Target, an E3 ubiquitin-protein ligase from Lampyridae (possibly a single domain): MVSIKCKRCRNSILGNGECATLINAHGVKGSNEPQSCSSILEENLFYIDEEQLPDWIHSIVVDAHWSKGKLNCPHCKARIGSFDFVSGVKCACDEYILPPVHIINSKVDIIRL

Starting antibody Fv, heavy and light chains: VH: DVQLQESGPGLVKPSQSLSLTCTVTGYSITSPSSWNWIRQFPGNKLEWMGYIRGSGLTYYNPSLKSRISITRDTSKNQFFLQLNSVTTEDTATYYCAITVNSDFYWGQGTLVTVSA VL: DIVLTQSPTIMSVSPGEKVTLTCSASSSFSSSKLYWYQQKPGSSPKVWIYSASKLASGVPARFSGSGSGTSYSLTISSMEAEDAASYFCLQRIREPYTFGGGTKLELK

Computed backbone of the complex, before any changes:
Amino acid sequence: MVSIKCKRCRNSILGNGECATLINAHGVKGSNEPQSCSSILEENLFYIDEEQLPDWIHSIVVDAHWSKGKLNCPHCKARIGSFDFVSGVKCACDEYILPPVHIINSKVDIIRL
Amino acid sequence: DVQLQESGPGLVKPSQSLSLTCTVTGYSITSPSSWNWIRQFPGNKLEWMGYIRGSGLTYYNPSLKSRISITRDTSKNQFFLQLNSVTTEDTATYYCAITVNSDFYWGQGTLVTVSA
Amino acid sequence: DIVLTQSPTIMSVSPGEKVTLTCSASSSFSSSKLYWYQQKPGSSPKVWIYSASKLASGVPARFSGSGSGTSYSLTISSMEAEDAASYFCLQRIREPYTFGGGTKLELK
Repeated sequence: MVSIKCKRCRNSILGNGECATLINAHGVKGSNEPQSCSSILEENLFYIDEEQLPDWIHSIVVDAHWSKGKLNCPHCKARIGSFDFVSGVKCACDEYILPPVHIINSKVDIIRL
Repeated sequence: DVQLQESGPGLVKPSQSLSLTCTVTGYSITSPSSWNWIRQFPGNKLEWMGYIRGSGLTYYNPSLKSRISITRDTSKNQFFLQLNSVTTEDTATYYCAITVNSDFYWGQGTLVTVSA
Repeated sequence: DIVLTQSPTIMSVSPGEKVTLTCSASSSFSSSKLYWYQQKPGSSPKVWIYSASKLASGVPARFSGSGSGTSYSLTISSMEAEDAASYFCLQRIREPYTFGGGTKLELK
């Protein structure tokens, strides 16, 4: 479980008392023993479990009809991520479709709880 | 350790409302999760009806339009289904289910028959 | 909506034979949100396979799952009598969540 803050404005991008569950590029929570897929090893992006989306992200995704779009900080509007439910981009090992919702690591601070 | 129990009337007349309760033990209804209603028709077809999140946000299957309402009572660790204006096509076994660590945990199911 | 199609509706298999059940999706989605459920008469569905290929706790090793995109399968390497049940696929990538129509697996 993590909390996430926008680097530009320092506000949490989650609601009061909320935390997020991060998943890897294969859609798995936590660590897995053998990892050779570079999509997992290179973590420029963090993925959010799409069944546990923050309410404001879920609302944006619903309004976009599960297509694709950008995620901006709800406070200062800095670009912090994106979503893509339609392209079906595979991970580097070609065995999994990347999770549809990601946050750009360089745009946020992750606080482990 | 998570257990779900459906309860409510087993027989409802057409045009009335169907109301069911899911009582949850071993997990708090305010936890980050999805609290779902699912039904299984005669002939075994399954339909996801909708959910309420721990935040109170609801989402409903468009097939049910404005007939459905899902609510909760956090003090009793319960969530509820209301389905208005029922017809015989709403006869089904109704399950409640929650998501824990990417799994659905299902209740035992309760049959609701809609008949004059 | 993502439509899941399972074929066949009923399959009869002799003990010891290999079984393959299929689930086809109307659009591609993340395999992390593809589930298989087993249901026996009188019981609620039980998760059998999650993330398309991961066995749920207590599921015998003769079961496996595979697939990605729009094509998924559940395989039993050697049919046992206790495997006779209905099997459903489910996607939870986006609302509305949708189930396949199910395959009833029977022992010959």

The site centers on an acidic target loop containing D49, E50 and E51, next to a helix carrying D55 and H58. At the start, light-chain K33 forms salt bridges with D49 and E51, and light-chain R92 with E51. Heavy-chain R53 and S55 engage D55, while light-chain CDR-L3 rests against the target's F85, P100 and W66.

All structures and binding outcomes here come from a prediction model, and none has been measured in an assay. Numbering runs sequentially along each chain. Every round modifies the parent sequence, the best design up to that point. Antibody residues are labeled heavy-chain or light-chain, and unlabeled residues belong to the target.

## Round 1: heavy-chain S34Q, light-chain Y35I

Heavy-chain S34Q together with light-chain Y35I is inferior by the score. Both original residues, in CDR-H1 and CDR-L1, only graze E51. The variant cannot be placed reliably on the target, so the contacts do not tell which change is responsible.

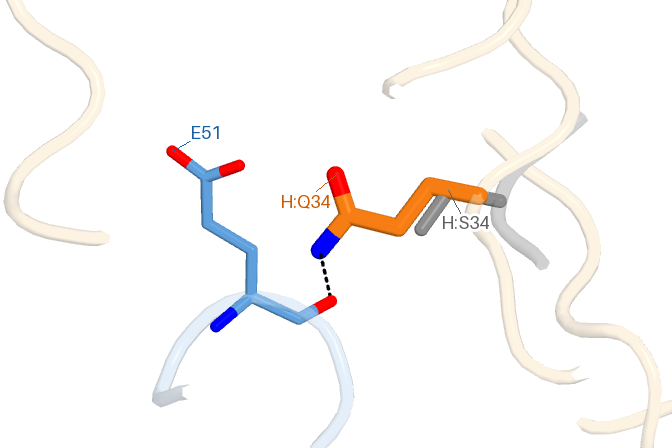
Heavy-chain S34Q near E51, with the old side chain in gray, the new one in orange and target residues in blue. Only one of the repeated predictions is pictured each time, with dashes for its possible hydrogen bonds; the description keeps to bonds found in a majority of the models.

## Round 2: heavy-chain S34R, light-chain Y97N

With heavy-chain S34R and light-chain Y97N, the modelled interaction gets much weaker. The serine and the CDR-L3 tyrosine lie at the fringe of E51, and no dependable pose emerges once they are replaced. Arginine might seem a good match for the acidic loop, but it could be too large here, or the lost aromatic ring could matter more.

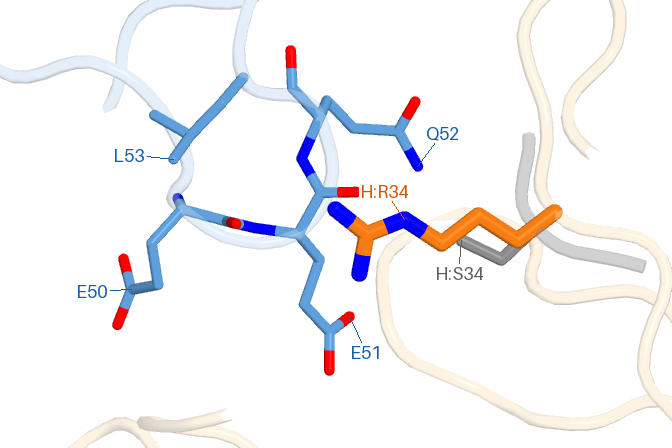
Heavy-chain S34R overlaid on the parent pose, with E50, E51, Q52 and L53.

## Round 3: heavy-chain R53E, light-chain R92K

The pairing of heavy-chain R53E and light-chain R92K is computed to be strongly unfavorable. In the parent, heavy-chain R53 forms a salt bridge with D55, hydrogen-bonds to the L53 backbone and leans on H58, while light-chain R92 pairs with E51. The variant's binding mode is uncertain. Glutamate would be expected to repel D55, and lysine keeps the charge but lacks arginine's broad hydrogen-bonding head, so either could contribute.

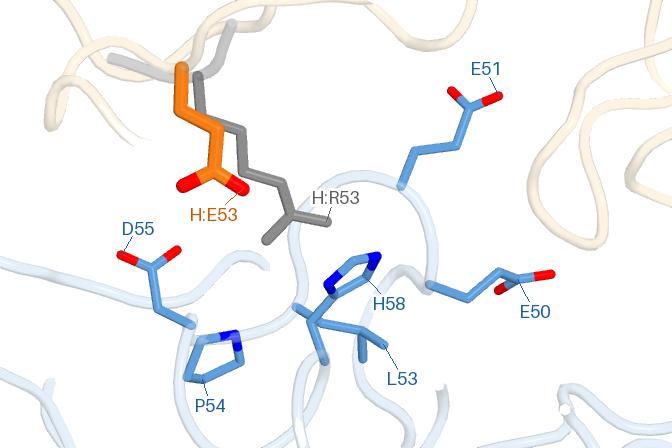
Heavy-chain R53E overlaid on the parent pose, with L53, P54, D55 and H58.

## Round 4: heavy-chain L57N, light-chain S30M

Heavy-chain L57N with light-chain S30M leaves the score about level. The CDR-H2 asparagine keeps leucine's contact with D55 and adds a hydrogen bond. In CDR-L1, methionine lies against G88, I97 and P100, where serine only brushed E50 and I97. Light-chain K33 gains a salt bridge with E50, but light-chain I93 loses P100. The new contacts bring no net benefit, and the parent sequence stays.

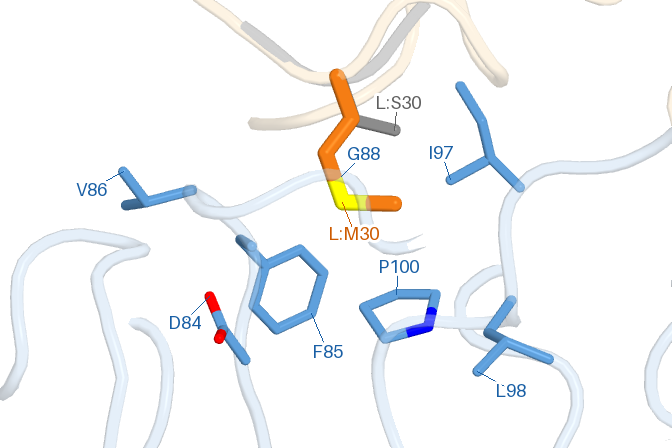
Light-chain S30M near G88, I97 and P100, with the old binder overlaid on the new pose.

## Round 5: heavy-chain L57R, heavy-chain T99L

The modelled interaction gets stronger with heavy-chain L57R and T99L. Arginine still lies against D55 and now forms a salt bridge with it. In CDR-H3, leucine presses on E51, whereas threonine hardly reached E51 or Q52. Heavy-chain R53 loses its contact with H58. Better charge matching and closer packing are both plausible causes, and both changes enter the parent sequence.

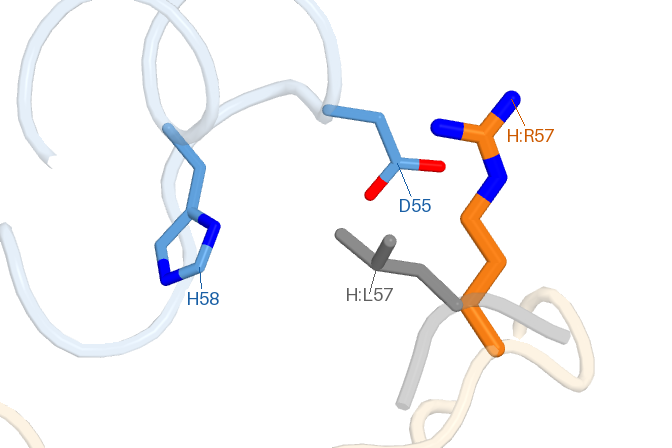
Heavy-chain L57R beside D55 and H58.

## Round 6: heavy-chain R57N, heavy-chain L99E

Combining heavy-chain R57N and L99E gives a design that is far inferior by the score. The residues that met D55 and E51 are both replaced, and the complex has no reliable pose. Asparagine was tolerated in round 4, which casts suspicion on placing a glutamate beside E51, although losing the D55 salt bridge may add to the cost.

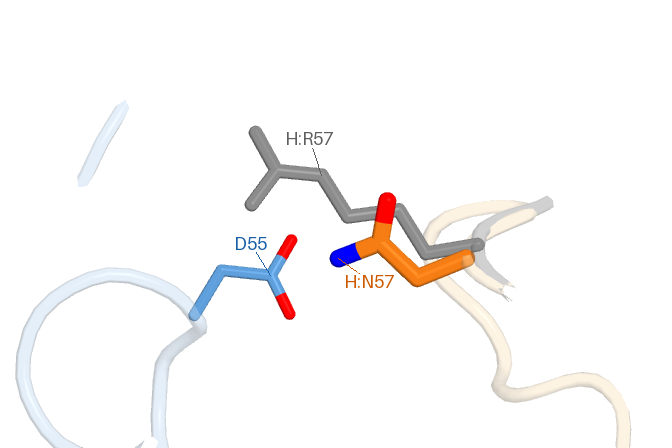
Heavy-chain R57N overlaid on the parent pose, next to D55.

## Round 7: light-chain R92I

On its own, light-chain R92I is computed to be very unfavorable. The CDR-L3 arginine lies along E51 and forms a salt bridge with it. Isoleucine offers neither charge nor hydrogen bonds, and the variant finds no convincing placement. This suggests that the pairing with E51 is an anchor of the interface.

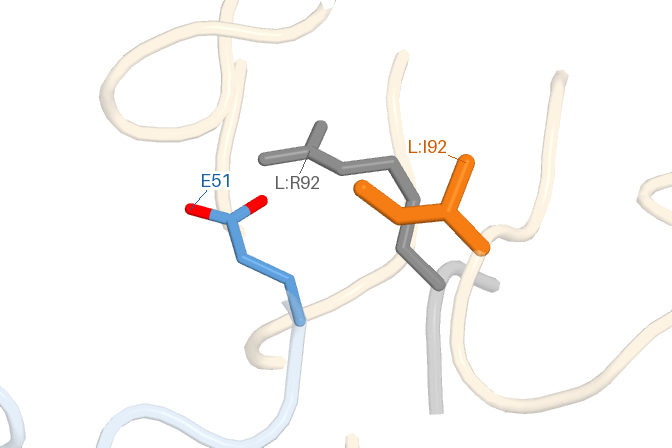
Light-chain R92I next to E51.

## Round 8: heavy-chain G54A

Heavy-chain G54A makes no appreciable difference to the score. Neither glycine nor alanine at this CDR-H2 position holds a steady contact with the target, so the methyl group seems to be accommodated without being useful. A salt bridge from light-chain K33 to E51 appears elsewhere, but the change is not kept.

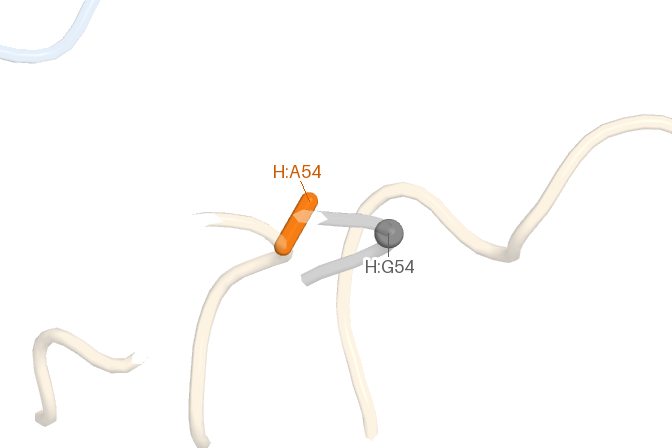
Heavy-chain G54A, with no target residue close enough to be drawn.

## Round 9: light-chain S30G

Light-chain S30G makes the modelled interaction much stronger. In the current parent, the serine shares a backbone hydrogen bond with F85, whereas glycine only skims F85, I97 and P100. The gains come next door: light-chain S31 now contacts and hydrogen-bonds to E50, and light-chain S32 bonds to the I97 backbone. Glycine's backbone freedom probably lets CDR-L1 settle into a better shape. It joins the parent sequence.

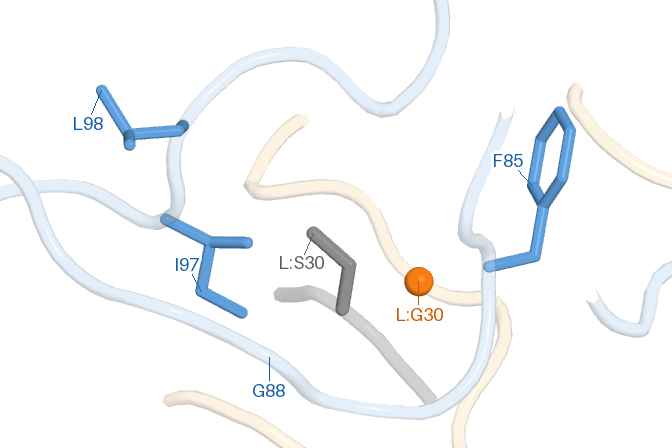
Light-chain S30G near F85, G88, I97 and L98.

## Round 10: heavy-chain R57D

By the score, heavy-chain R57D is markedly inferior. The parent's arginine, which hydrogen-bonds to S59 on the target helix, gives way to an aspartate that sits against V28 in a different pose altogether. Leucine, asparagine and arginine have each been accommodated here, so repulsion from nearby D55 is a likely explanation.

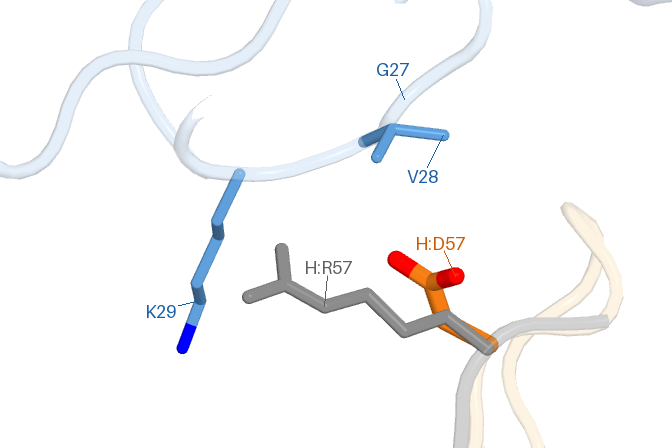
Heavy-chain R57D near G27, V28 and K29, with the old binder overlaid on the new pose.

## Round 11: heavy-chain S33P, heavy-chain N101Y

Together, heavy-chain S33P and N101Y are computed to be unfavorable. The pose shifts: the CDR-H1 residue trades a faint contact with Q52 for one with E51, and the CDR-H3 residue moves from K29 to H58. A rigid proline or a bulky tyrosine could each displace the antibody, and their effects cannot be separated.

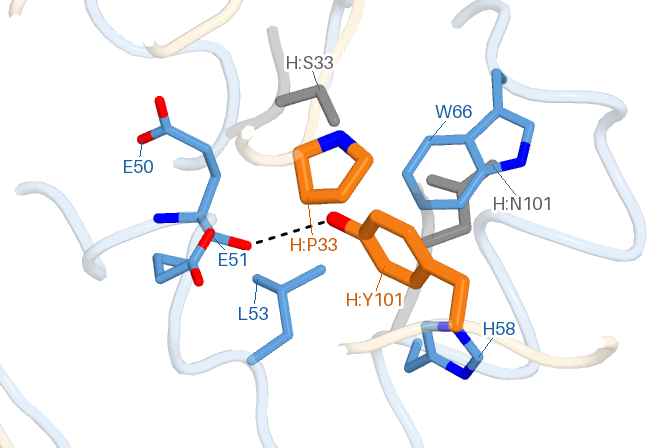
Heavy-chain N101Y and S33P near E51, H58 and W66, with the old binder overlaid on the new pose.

## Round 12: heavy-chain R53H, heavy-chain D103N

The modelled interaction weakens sharply with heavy-chain R53H and D103N, and no trustworthy pose remains. Histidine is shorter than arginine and mostly uncharged, so it is poorly suited to holding both D55 and the L53 backbone. Heavy-chain D103 has no consistent target contact, making the arginine the likelier loss, though an effect on the shape of CDR-H3 is possible.

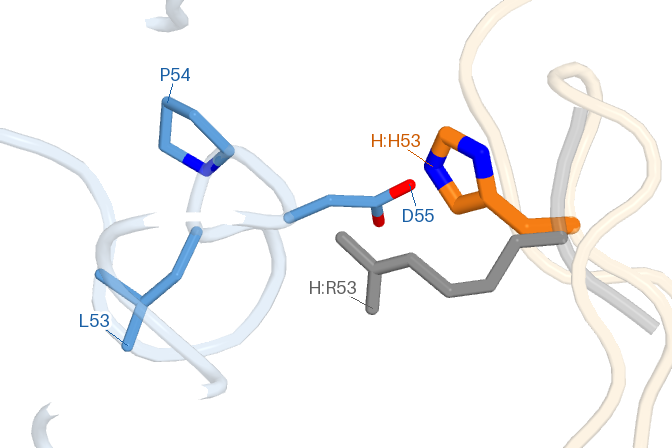
Heavy-chain R53H overlaid on the parent pose, with L53, P54 and D55.

## Round 13: heavy-chain Y51S, light-chain Y35T

A design carrying heavy-chain Y51S and light-chain Y35T is greatly inferior by the score. Heavy-chain Y51 only grazes H58, but light-chain Y35 now lies against E51 and hydrogen-bonds to it. The variant cannot be docked with confidence. Threonine has a hydroxyl but probably lacks the reach, and removing either ring may also loosen the antibody's own packing.

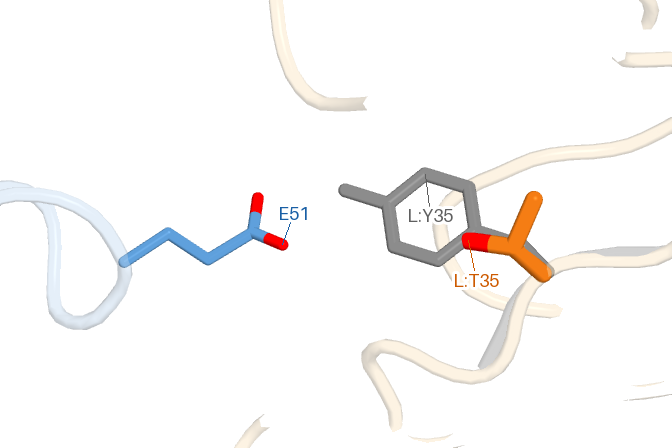
Light-chain Y35T overlaid on the parent pose, next to E51.

## Round 14: light-chain K54Y, light-chain I93V

Light-chain K54Y plus I93V is computed to be favorable. The CDR-L2 lysine touched only Y96, whereas tyrosine rests on V28, E33 and Y96 and hydrogen-bonds to H26 and E33. Valine keeps isoleucine's contacts with E50 and F85 but gives up E51. Elsewhere, heavy-chain S33 gains a hydrogen bond to Q52, heavy-chain S55 closes on D55 and heavy-chain N101 reaches M1. A ring with a polar tip appears well suited to its mixed patch, though it is not tested alone. Both changes are carried forward.

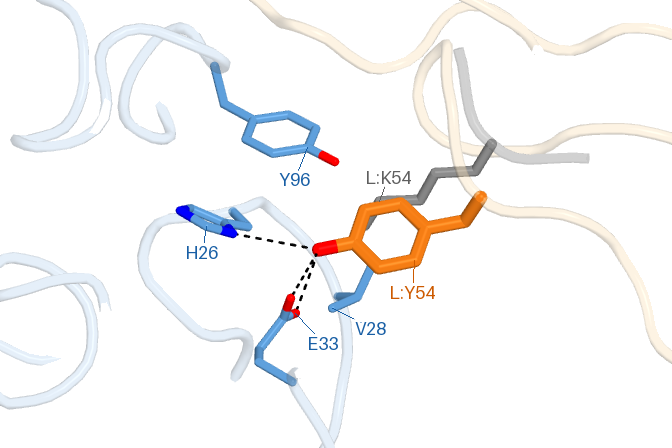
Light-chain K54Y among H26, V28, E33 and Y96.

## Round 15: heavy-chain S55Y

With heavy-chain S55Y, the modelled interaction becomes far weaker. The CDR-H2 serine sits close against D55 and hydrogen-bonds to it, while the tyrosine variant has no well-defined pose. Tyrosine carries its hydroxyl much farther from the backbone, so it probably loses that bond and crowds the site.

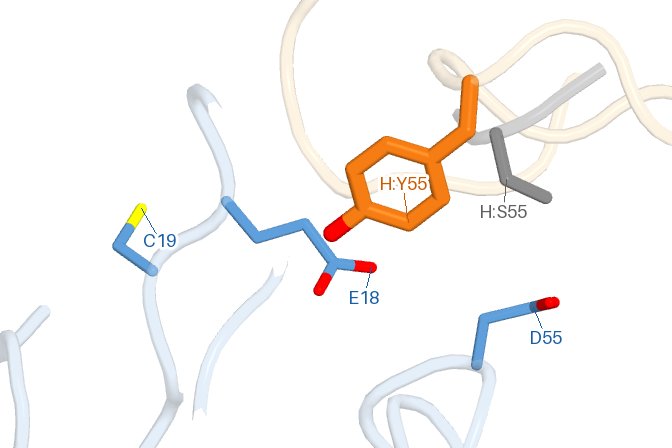
Heavy-chain S55Y overlaid on the parent pose, with E18, C19 and D55.

## Round 16: light-chain G30A

Light-chain G30A is computed to be highly unfavorable. Glycine lightly touches F85, I97, L98 and P100, and alanine only E50 and I97. More tellingly, light-chain S32 loses both Y96 and the I97 backbone, and light-chain K33 loses its salt bridge with E50. Since methionine and serine performed similarly in round 4, size alone seems a poor explanation. The loop more likely needs a conformation that glycine adopts most easily.

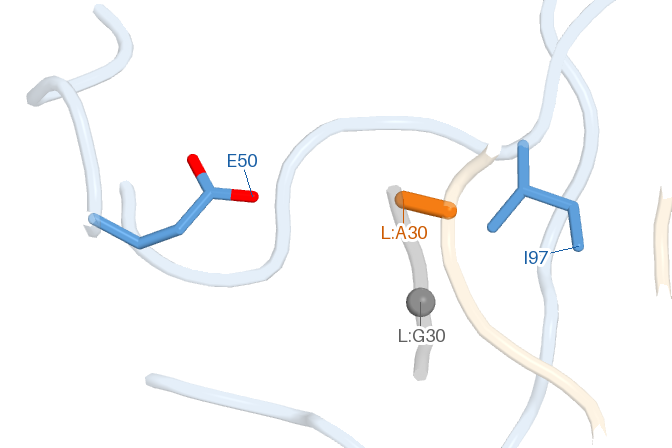
Light-chain G30A near E50 and I97, with the old binder overlaid on the new pose.

## Round 17: heavy-chain Y59S

The heavy-chain Y59S variant is inferior by the score. The CDR-H2 tyrosine rests on H58, and serine makes no lasting contact. Heavy-chain R57 trades its hydrogen bond with S59 for one with H58, though it still lies against S59, and light-chain E95 gains contact with W66. Heavy-chain S33 loses its bond to Q52, and heavy-chain S55 its packing on D55. The ring probably helps seat the heavy chain on the helix.

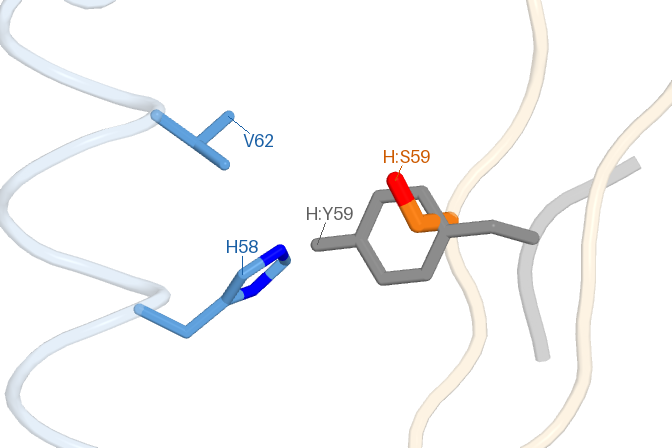
Heavy-chain Y59S near H58 and V62.

## Round 18: light-chain S32W

Introducing light-chain S32W makes the modelled interaction considerably weaker. Serine contacts Y96 and hydrogen-bonds to the I97 backbone. Tryptophan covers H26, Y96 and I97 but lacks that bond. Heavy-chain S33 and N101 also lose their hydrogen bonds to Q52, and heavy-chain S102 leaves K29. The large ring may prop the antibody away from the target, gaining local contact at the expense of the wider fit.

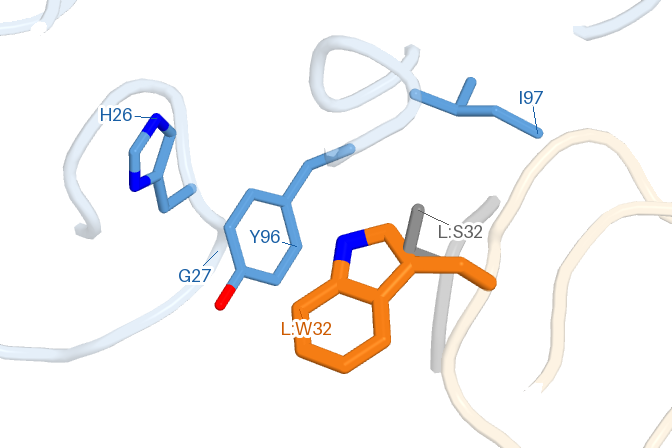
Light-chain S32W near H26, G27, Y96 and I97.

## The resulting design

The best design comes from round 14 and carries heavy-chain L57R and T99L with light-chain S30G, K54Y and I93V. It is far superior to the start by the score, and its interface is predicted with confidence.

Final sequence: VH: DVQLQESGPGLVKPSQSLSLTCTVTGYSITSPSSWNWIRQFPGNKLEWMGYIRGSGRTYYNPSLKSRISITRDTSKNQFFLQLNSVTTEDTATYYCAILVNSDFYWGQGTLVTVSA VL: DIVLTQSPTIMSVSPGEKVTLTCSASSSFGSSKLYWYQQKPGSSPKVWIYSASYLASGVPARFSGSGSGTSYSLTISSMEAEDAASYFCLQRVREPYTFGGGTKLELK

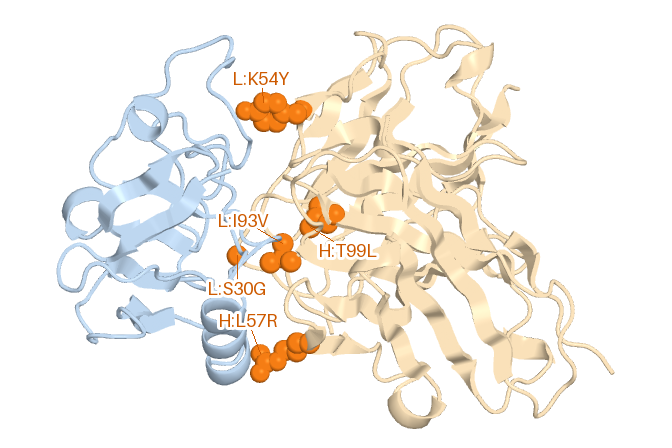
The whole final complex, with the target in pale blue, the antibody in pale orange and side chains that differ from the start as orange spheres.

## What the target wants

The predictions favor positive charges and hydrogen-bond donors facing the acidic loop. Light-chain K33 pairs with D49 and E50, while light-chain R92 and Y35 hold E51. Heavy-chain L99 packs against E51 and Q52, and the small polar heavy-chain S33, N101 and S102 hydrogen-bond to Q52. On the helix, D55 is served by heavy-chain R53 and R57 and the compact heavy-chain S55, with the ring of heavy-chain Y59 against H58.

Around F85, Y96 and I97, the models prefer glycine at light-chain position 30, apparently so that light-chain S31 and S32 can reach E50 and the I97 backbone. Light-chain Y54 fits the patch formed by H26, V28, E33 and Y96, although its benefit is seen only alongside light-chain V93.

The predictions argue against acidic side chains facing D55 or E51, against replacing heavy-chain R53 or light-chain R92, and against shrinking the interface tyrosines. They also disfavor large aromatic rings at heavy-chain position 55 and light-chain position 32, where a serine already makes a close hydrogen bond.